The target is a BFN domain-containing protein from Thermoprotei.

Target sequence: MVRYLKAELVGLLETVDSYGQVVGIMLIGAEEWGDKAVPIIIGAAETLSIKKGMGEIDFPRPLSHDLFIDILEALGATVEKVTIDALVSSTYTATVYIKDKDGKTHSFDARPSDAVALAVRVNAPIFIADNLEKYAEDLRKYIPPPSGKVTEE

Starting nanobody, numbered sequentially along its chain: QVQLVESGGGLVQAGGSLRLSCAASGFTDKIKLMAWFRRAPGKEREFVAAILRNLPFDFYTDSVKGRFTISRDHAKNTVSLQMNSLRPEDTAVYYCAAAHFLTLEAESYDYWGQGTRVTVSA

Predicted starting complex, target first:
């Protein structure tokens, strides 16, 4: 039986792949894991969407995840929770749990990036399978020592 | 919208202590990181310390390790900086900052306080 831990999206980093394309790294942590987090590579569009859902950027047109939430709300449905479930063939899997207007819960297979993009928009809880701790890395690997300068504005 | 208000600055002799506080208000539920930066006269703003709101992780610039302690009060969205063994080079305006994600780059912090002055006399 897989146990789930309450999780936090603690980091979202941008990098460039070998083709010059922007990609993201989501860092998913849990209290039980201390200063470690699971890094998940995600696409540029999903990175933008998560940034908007967190309020980091103001993107004036609705993105697909904004529209998805709007449609759910119009139908009386909510995102109840999301889970990050497994690493299968080098691909992380997730589940989105939707509660409909009648109180019934539906589950949908999803990419972790899409699940998180929805969850952050409505503050739905994120959970992660405890056995994914073996893929967690020290958060300090993603935070260089502070030596940079602060631009004055 | 998030507002950050610092307090606790003042004049202190070298070797002394001060405690800074930063109260966050507004829509704080997506803030994952709170930090302190400082700016000495004629210098650029530099990172001092940061703490995650919901996980046991904090980080310090080398020059303050062992002297400064960052802490949080999750019940009131307050972050504090206990500054011990103060030196004249710690003289600066100290700024509270908040970010949606773990970062040490000032450009990536979304919200800033107005600052509180700390003066350490010889």

The structures and binding effects described here may be plausible, but all are computed rather than measured.

## Step 1: Asn54Arg + Leu102Ile

Binder Asn54, in CDR2, rests against target Glu8. Leu102, in CDR3, touches target Ile143 and shares a backbone hydrogen bond with target Val10. Given Asn54Arg + Leu102Ile, the binder is predicted to bind worse, so the start remains the parent sequence. No reliable bound structure emerges. The β-branched isoleucine may disturb the backbone pairing, but either substitution could be responsible.

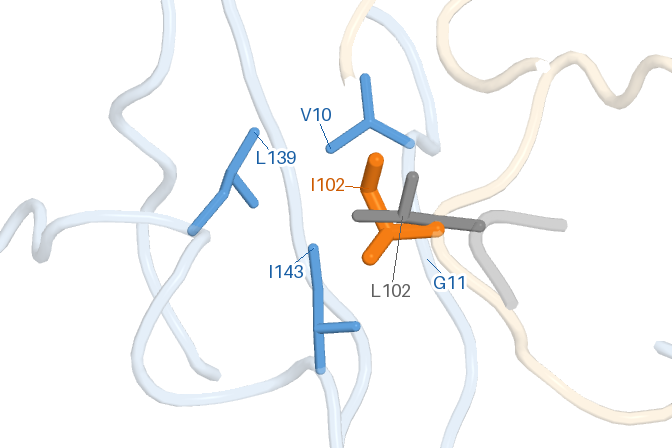
Leu102Ile, with the old side chain gray, the new one orange, and target Val10, Gly11, Leu139 and Ile143 blue. Each close-up shows one of several predicted models, with close polar atoms joined by dashes; the description keeps to bonds found in a majority of the models.

## Step 2: Pro56Ile + Leu104Gly

Binder Pro56 grazes target Glu31 and Gly34, while binder Leu104 lies against target Ile143 and Pro146. Of the parent sequence and the Pro56Ile + Leu104Gly variant, the better predicted binder is the parent. The variant's placement is uncertain. Removing proline and adding glycine both free the backbone, which may loosen CDR2 and CDR3.

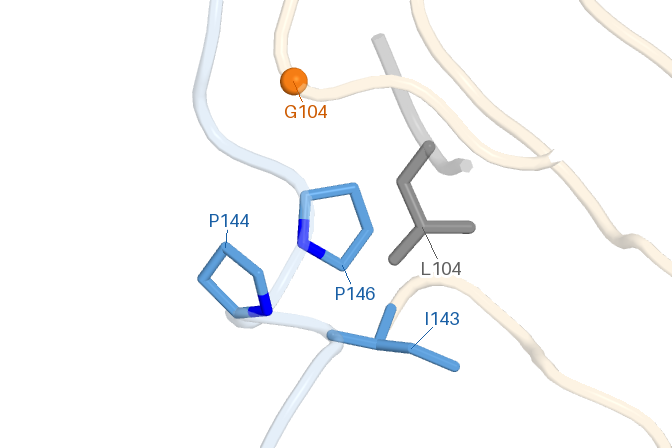
Leu104Gly overlaid on the parent's pose, near target Ile143, Pro144 and Pro146.

## Step 3: Leu102Tyr

Binder Leu102, which meets target Val10 and Ile143, now changes alone. The predicted affinity with Leu102Tyr is compromised, and no dependable pose results. A bulky ring probably fits poorly where the two backbones must approach closely.

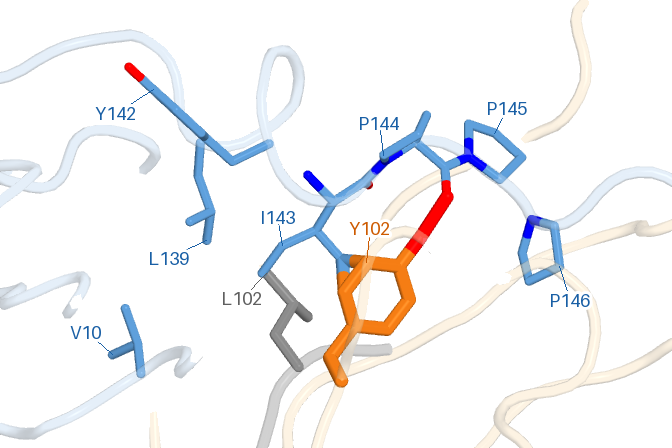
Leu102Tyr among target Val10, Leu139 and Tyr142 through Pro146.

## Step 4: Asp58Tyr + Ala106Trp

The backbone of Asp58, in CDR2, hydrogen-bonds to target Arg140, while Ala106 in CDR3 has no lasting target contact. Given Asp58Tyr + Ala106Trp, binding is expected to diminish. The complex is poorly defined, so contacts cannot show which added ring is at fault.

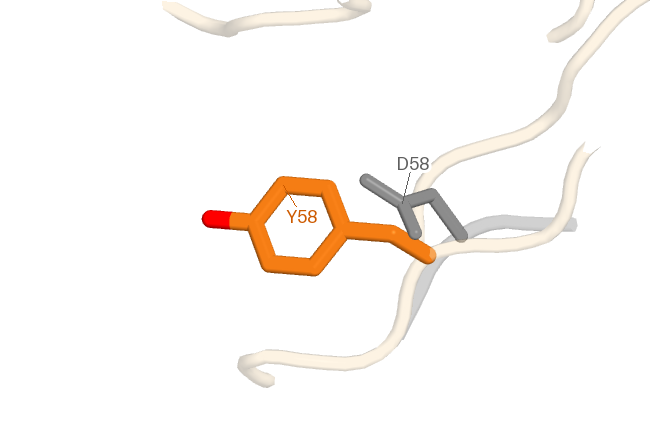
Asp58Tyr, with no target residue near enough to draw.

## Step 5: Glu107Leu

Glu107, in CDR3, only brushes target Lys149. Glu107Leu is expected to give a poorer binder than the parent sequence. The variant has no convincing bound arrangement. Leucine may forfeit a loose attraction between opposite charges while exposing a hydrophobic group to water.

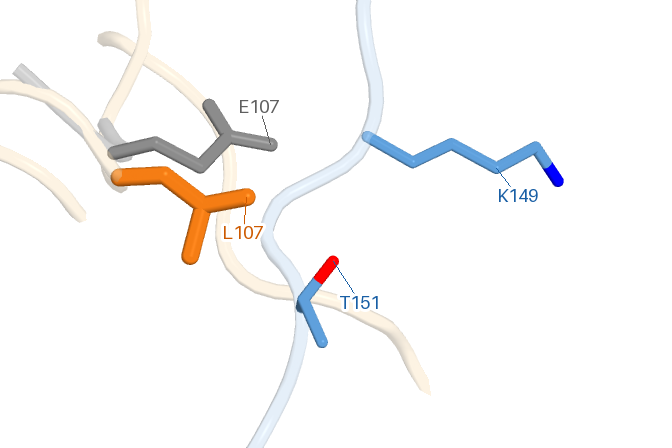
Glu107Leu overlaid on the parent's pose, near target Lys149 and Thr151.

## Step 6: Phe57Asp

Phe57, in CDR2, nestles against target Asp35, Leu139, Arg140 and Ile143. According to the prediction, Phe57Asp makes the binder worse at holding the target. Its new contacts cannot be assigned reliably. Aspartate presumably gives up the ring's nonpolar packing and brings a like charge toward target Asp35.

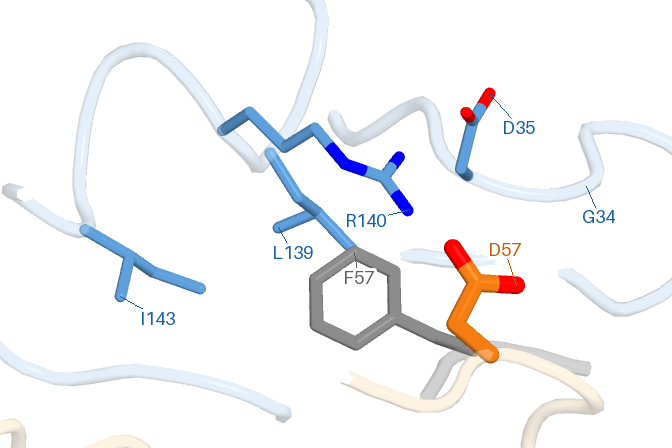
Phe57Asp overlaid on the parent's pose, with target Asp35, Leu139, Arg140 and Ile143.

## Step 7: Lys32Tyr

Lys32, in CDR1, forms a salt bridge with target Glu8 and leans on target Met54. If the binder carries Lys32Tyr, it is predicted to bind less well. The docking becomes uncertain. Tyrosine can pack against methionine but has no positive charge, so loss of the salt bridge is a plausible cause.

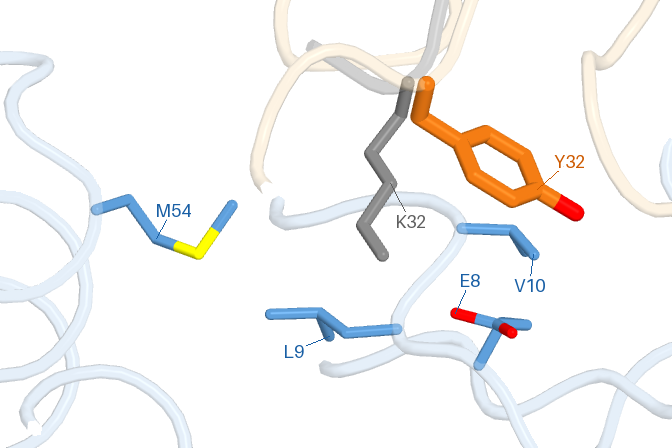
Lys32Tyr beside target Glu8, Leu9, Val10 and Met54.

## Step 8: Asp110Lys

Asp110, in CDR3, holds its negative charge close to that of target Glu56. Between the parent sequence and the Asp110Lys variant, the better predicted binder is by far the variant, which becomes the new parent. Lys110 only skims target Gly55 and Glu56. The gain therefore probably comes from replacing repulsion with attraction, which needs no tight contact.

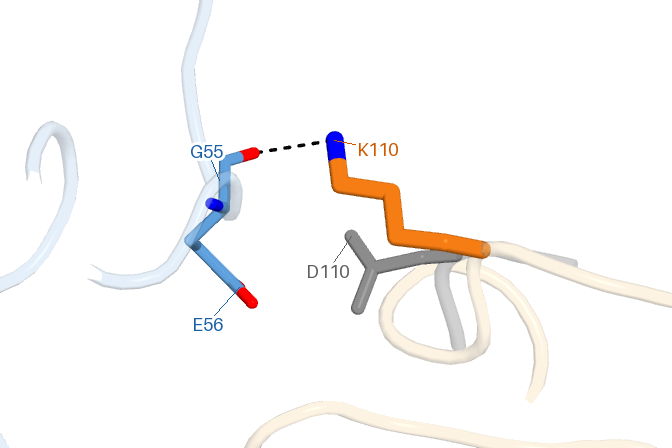
Asp110Lys near target Gly55 and Glu56.

## Step 9: Lys30Trp + Asp58Glu

Lys30, in CDR1, now hydrogen-bonds to the target backbone at Gly53 and Val120 and lies along target Met54. Binder Asp58 bonds through its backbone to target Arg140. Predicted affinity for Lys30Trp + Asp58Glu is severely compromised.

Glu58 keeps its backbone bond. Trp30 touches target Met54, Val120 and Asn123, hydrogen-bonding to the latter two, but the Gly53 bond disappears and binder Lys32 leaves Met54. A rigid indole may suit this site less than a slender amine, though the two substitutions are not separated.

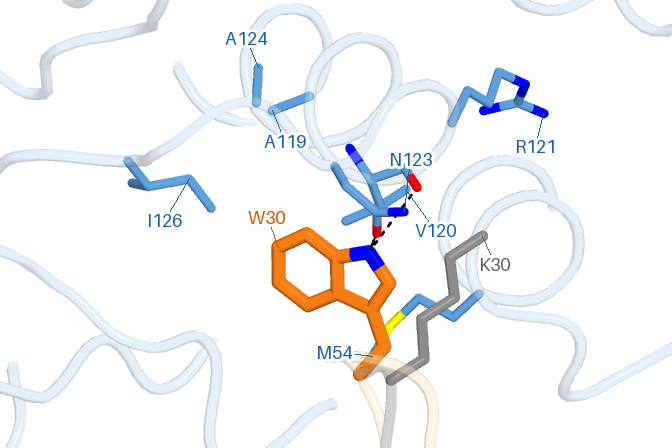
Lys30Trp among target Met54, Val120, Arg121 and Asn123.

## Step 10: Lys30Ile

Binder Lys30, the link between target Gly53 and Val120, is replaced on its own. With Lys30Ile, the expected binding is greatly diminished, and the binder finds no well-defined position. Isoleucine's side chain cannot donate hydrogen bonds, which suggests that nonpolar contact with target Met54 is not enough here.

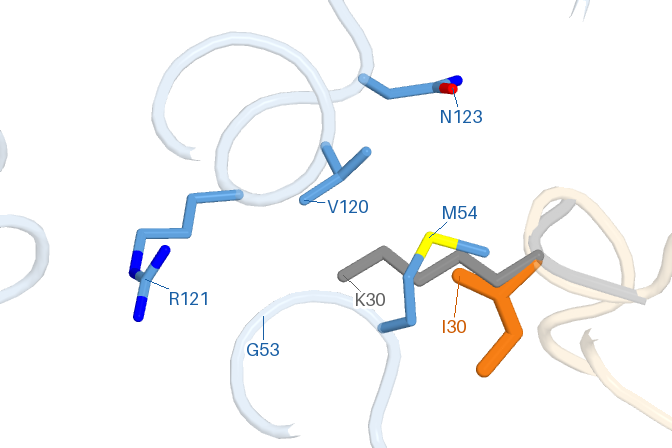
Lys30Ile near target Gly53, Met54, Val120 and Asn123.

## Step 11: Lys30Leu + Leu102Ile

Both binder residues bond to target backbone, Lys30 at Gly53 and Val120, and Leu102 at Val10. Lys30Leu + Leu102Ile is predicted to yield a far poorer binder than the parent sequence. No trustworthy complex emerges. Losing the amine could suffice, as step 10 suggests, but Leu102Ile may contribute too.

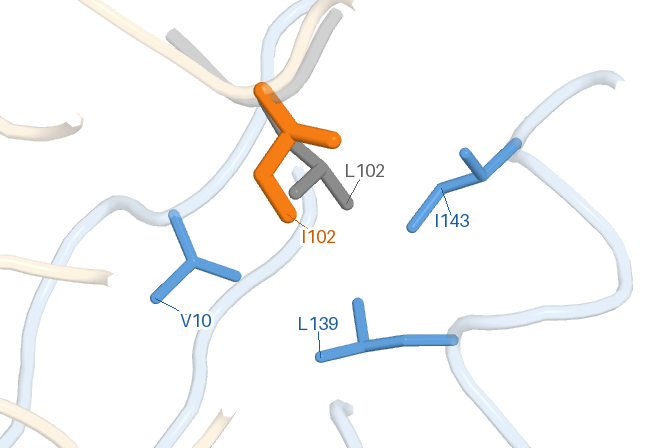
Leu102Ile beside target Val10, Leu139 and Ile143.

## Step 12: Phe57Ile

The ring of binder Phe57 spans target Asp35, Leu139, Arg140 and Ile143. The prediction has Phe57Ile making the binder much worse at holding the target. The binder shifts, Ile57 reaches only target Gly34 and Asp35, and binder Pro56 parts from Gly34. Taken with step 6, this implies that the site needs the ring's size and shape as well as its hydrophobicity.

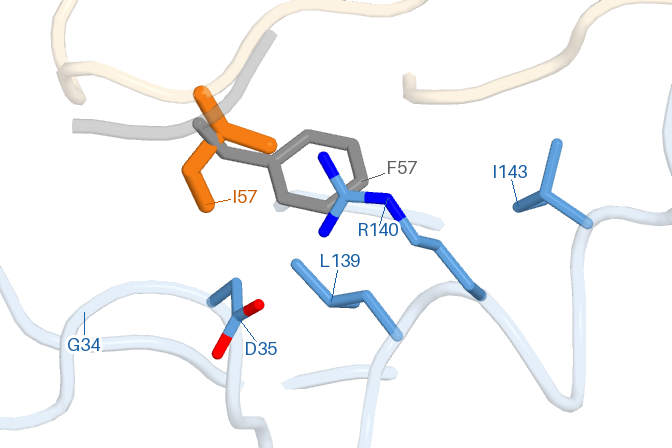
Phe57Ile with target Gly34, Asp35, Leu139, Arg140 and Ile143.

## Step 13: Lys110Asn

Binder Lys110 sits at the fringe of target Gly55 and Glu56. Given Lys110Asn, the binder is expected to bind worse. Asn110 gains a hydrogen bond to Glu56, but binder His100 loses its bond to target Met54, and binder Lys30 trades target Gly53 for Asn123. Since lysine outperforms both aspartate and asparagine, positive charge seems more valuable here than a neutral hydrogen bond.

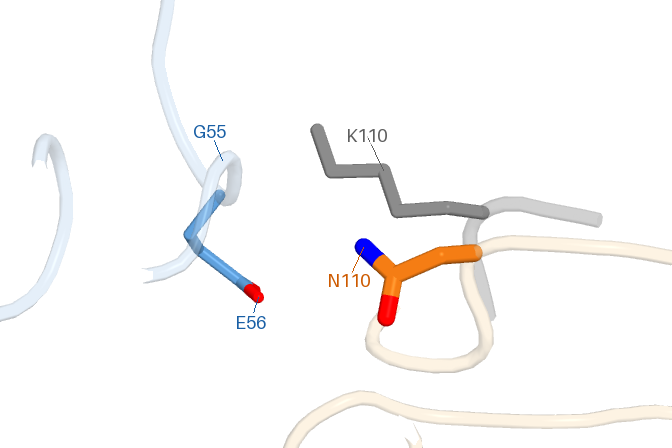
Lys110Asn near target Gly55 and Glu56.

## Step 14: Leu104Ser + Ser108Gly

In CDR3, Leu104 contacts target Ile143 and Pro146, and Ser108 just reaches target Glu56. Of the parent sequence and the Leu104Ser + Ser108Gly variant, the variant is predicted to bind better, and both substitutions carry forward.

Ser104 retains only the Pro146 contact, and Gly108 has no persistent partner, so the contacts do not explain the gain. Serine might suit a partly exposed site without being as flexible as the glycine of step 2, but neither substitution can be credited alone.

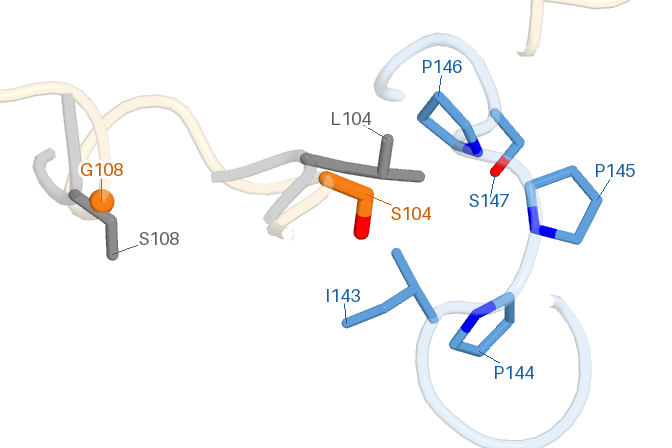
Leu104Ser + Ser108Gly, with target Ile143 through Ser147.

## Step 15: Phe101Ser

Phe101, in CDR3, fits among target Leu9, Gly11, Leu12, Met54 and Glu56. Computed affinity for Phe101Ser is heavily compromised. Ser101 touches only Gly11, and binder Lys30 loses its bond to target Val120. The small side chain probably leaves a largely hydrophobic patch unfilled, and new contacts elsewhere, such as framework Phe37 with target Val150, do not compensate.

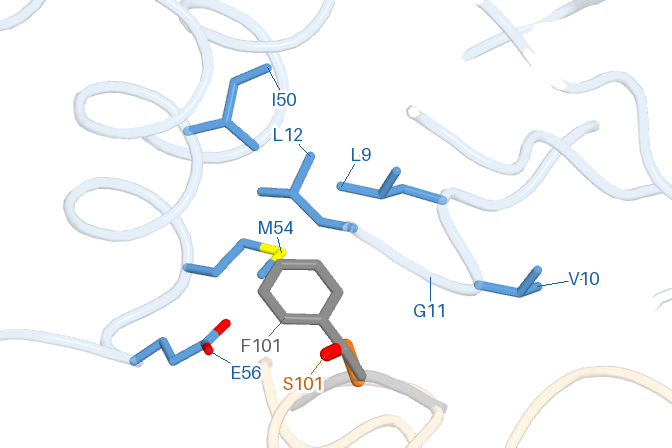
Phe101Ser among target Leu9, Gly11, Leu12, Met54 and Glu56.

## Step 16: Leu52Asn

Leu52, in CDR2, presses against Val10 on a target strand. Given Leu52Asn, the expected binding is sharply diminished. Asn52 makes no stable target contact, and among other rearrangements, binder Phe57 and Phe59 lose target Arg140 and Ile143, respectively. Asparagine resembles leucine in shape, so its polarity is the likely problem beside valine.

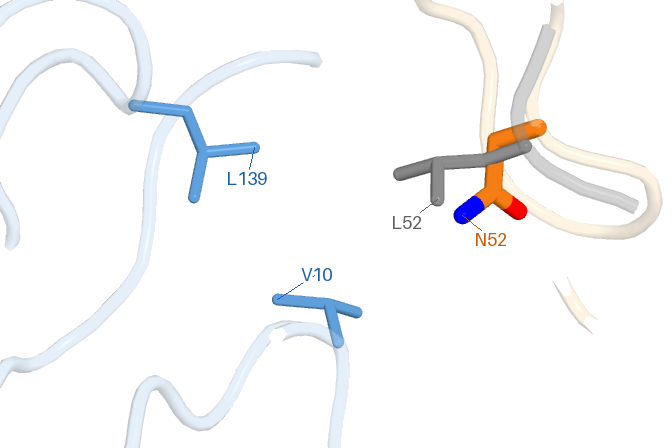
Leu52Asn near target Val10 and Leu139.

## Step 17: Phe101Tyr

This substitution adds a hydroxyl to the binder ring lying between target Leu9, Leu12 and Met54. Phe101Tyr is expected to make a poorer binder than the parent sequence. Tyr101 keeps most of the packing and hydrogen-bonds to target Glu56, but exchanges target Leu9 for Val10. Accommodating the hydroxyl may displace the ring, at a smaller cost than removing the ring altogether.

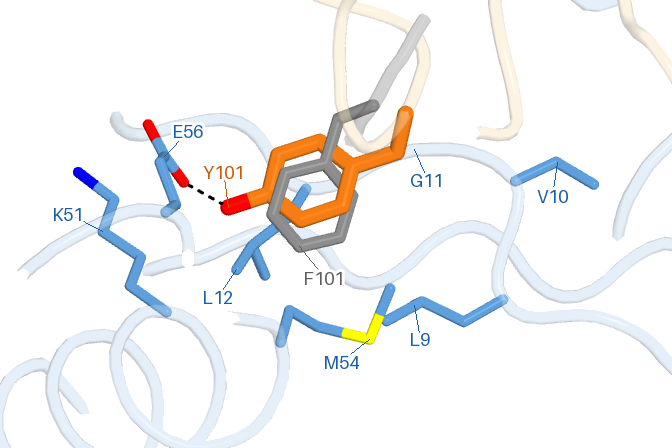
Phe101Tyr with target Leu9 through Leu12, Met54 and Glu56.

## Step 18: Gly108Lys

Binder Gly108 has no regular partner on the target. According to the prediction, Gly108Lys makes the binder better at holding the target, and it is kept. Lys108 also lacks a steady contact, and binder Ser104 no longer rests on target Pro146, so direct contacts offer no explanation. Longer-range attraction to target Glu56 or a less flexible CDR3 could contribute.

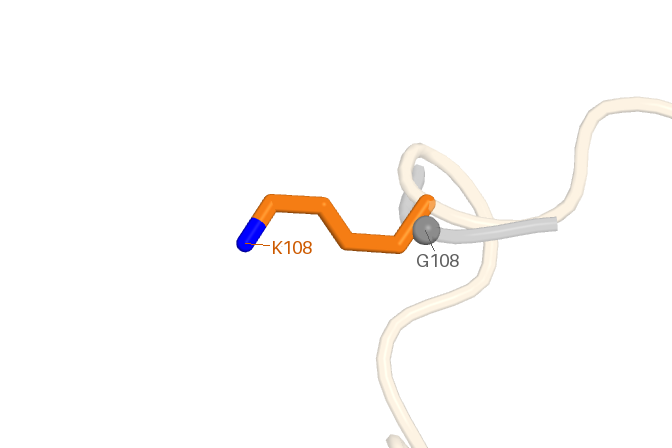
Gly108Lys, with no target residue near enough to draw.

## What the predictions favor

The best design of the series carries Leu104Ser + Ser108Lys + Asp110Lys relative to the start. It is predicted to bind far better, with a confidently modelled interface.

Final sequence: QVQLVESGGGLVQAGGSLRLSCAASGFTDKIKLMAWFRRAPGKEREFVAAILRNLPFDFYTDSVKGRFTISRDHAKNTVSLQMNSLRPEDTAVYYCAAAHFLTSEAEKYKYWGQGTRVTVSA

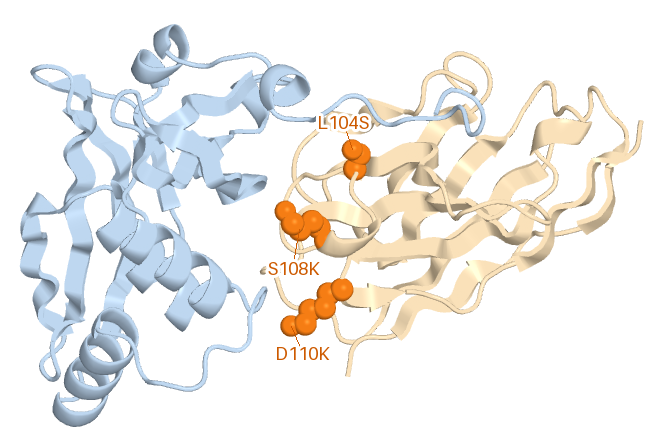
The whole final complex, with the target pale blue, the binder pale orange, and the side chains that differ from the start as orange spheres.

The predictions favor a hydrophobic center. Binder Phe101 covers target Leu9, Leu12 and Met54, and binder Phe57 covers target Leu139 and Ile143, with phenylalanine preferred over every replacement tried. Binder Leu52 and the unvaried Leu55 meet target Val10, and binder Leu102 pairs with that residue's backbone.

Around this center, they favor lysines on the binder: Lys30 for the target backbone at Gly53 and Val120, Lys32 for target Glu8, and Lys110 near target Glu56, bonding to the Gly55 backbone in the final model. Lysine is also preferred to glycine at binder position 108. Position 104 accepts serine, which ends up hydrogen-bonded to the backbone of target Pro144.

They disfavor an acidic residue at binder position 110, hydrophobic replacements for Lys30 or Glu107, tyrosine at 32, 101 or 102, smaller side chains at 57 or 101, and a polar one at 52. An added hydrogen bond does not by itself improve predicted binding when it comes at the expense of complementary charge or nonpolar fit.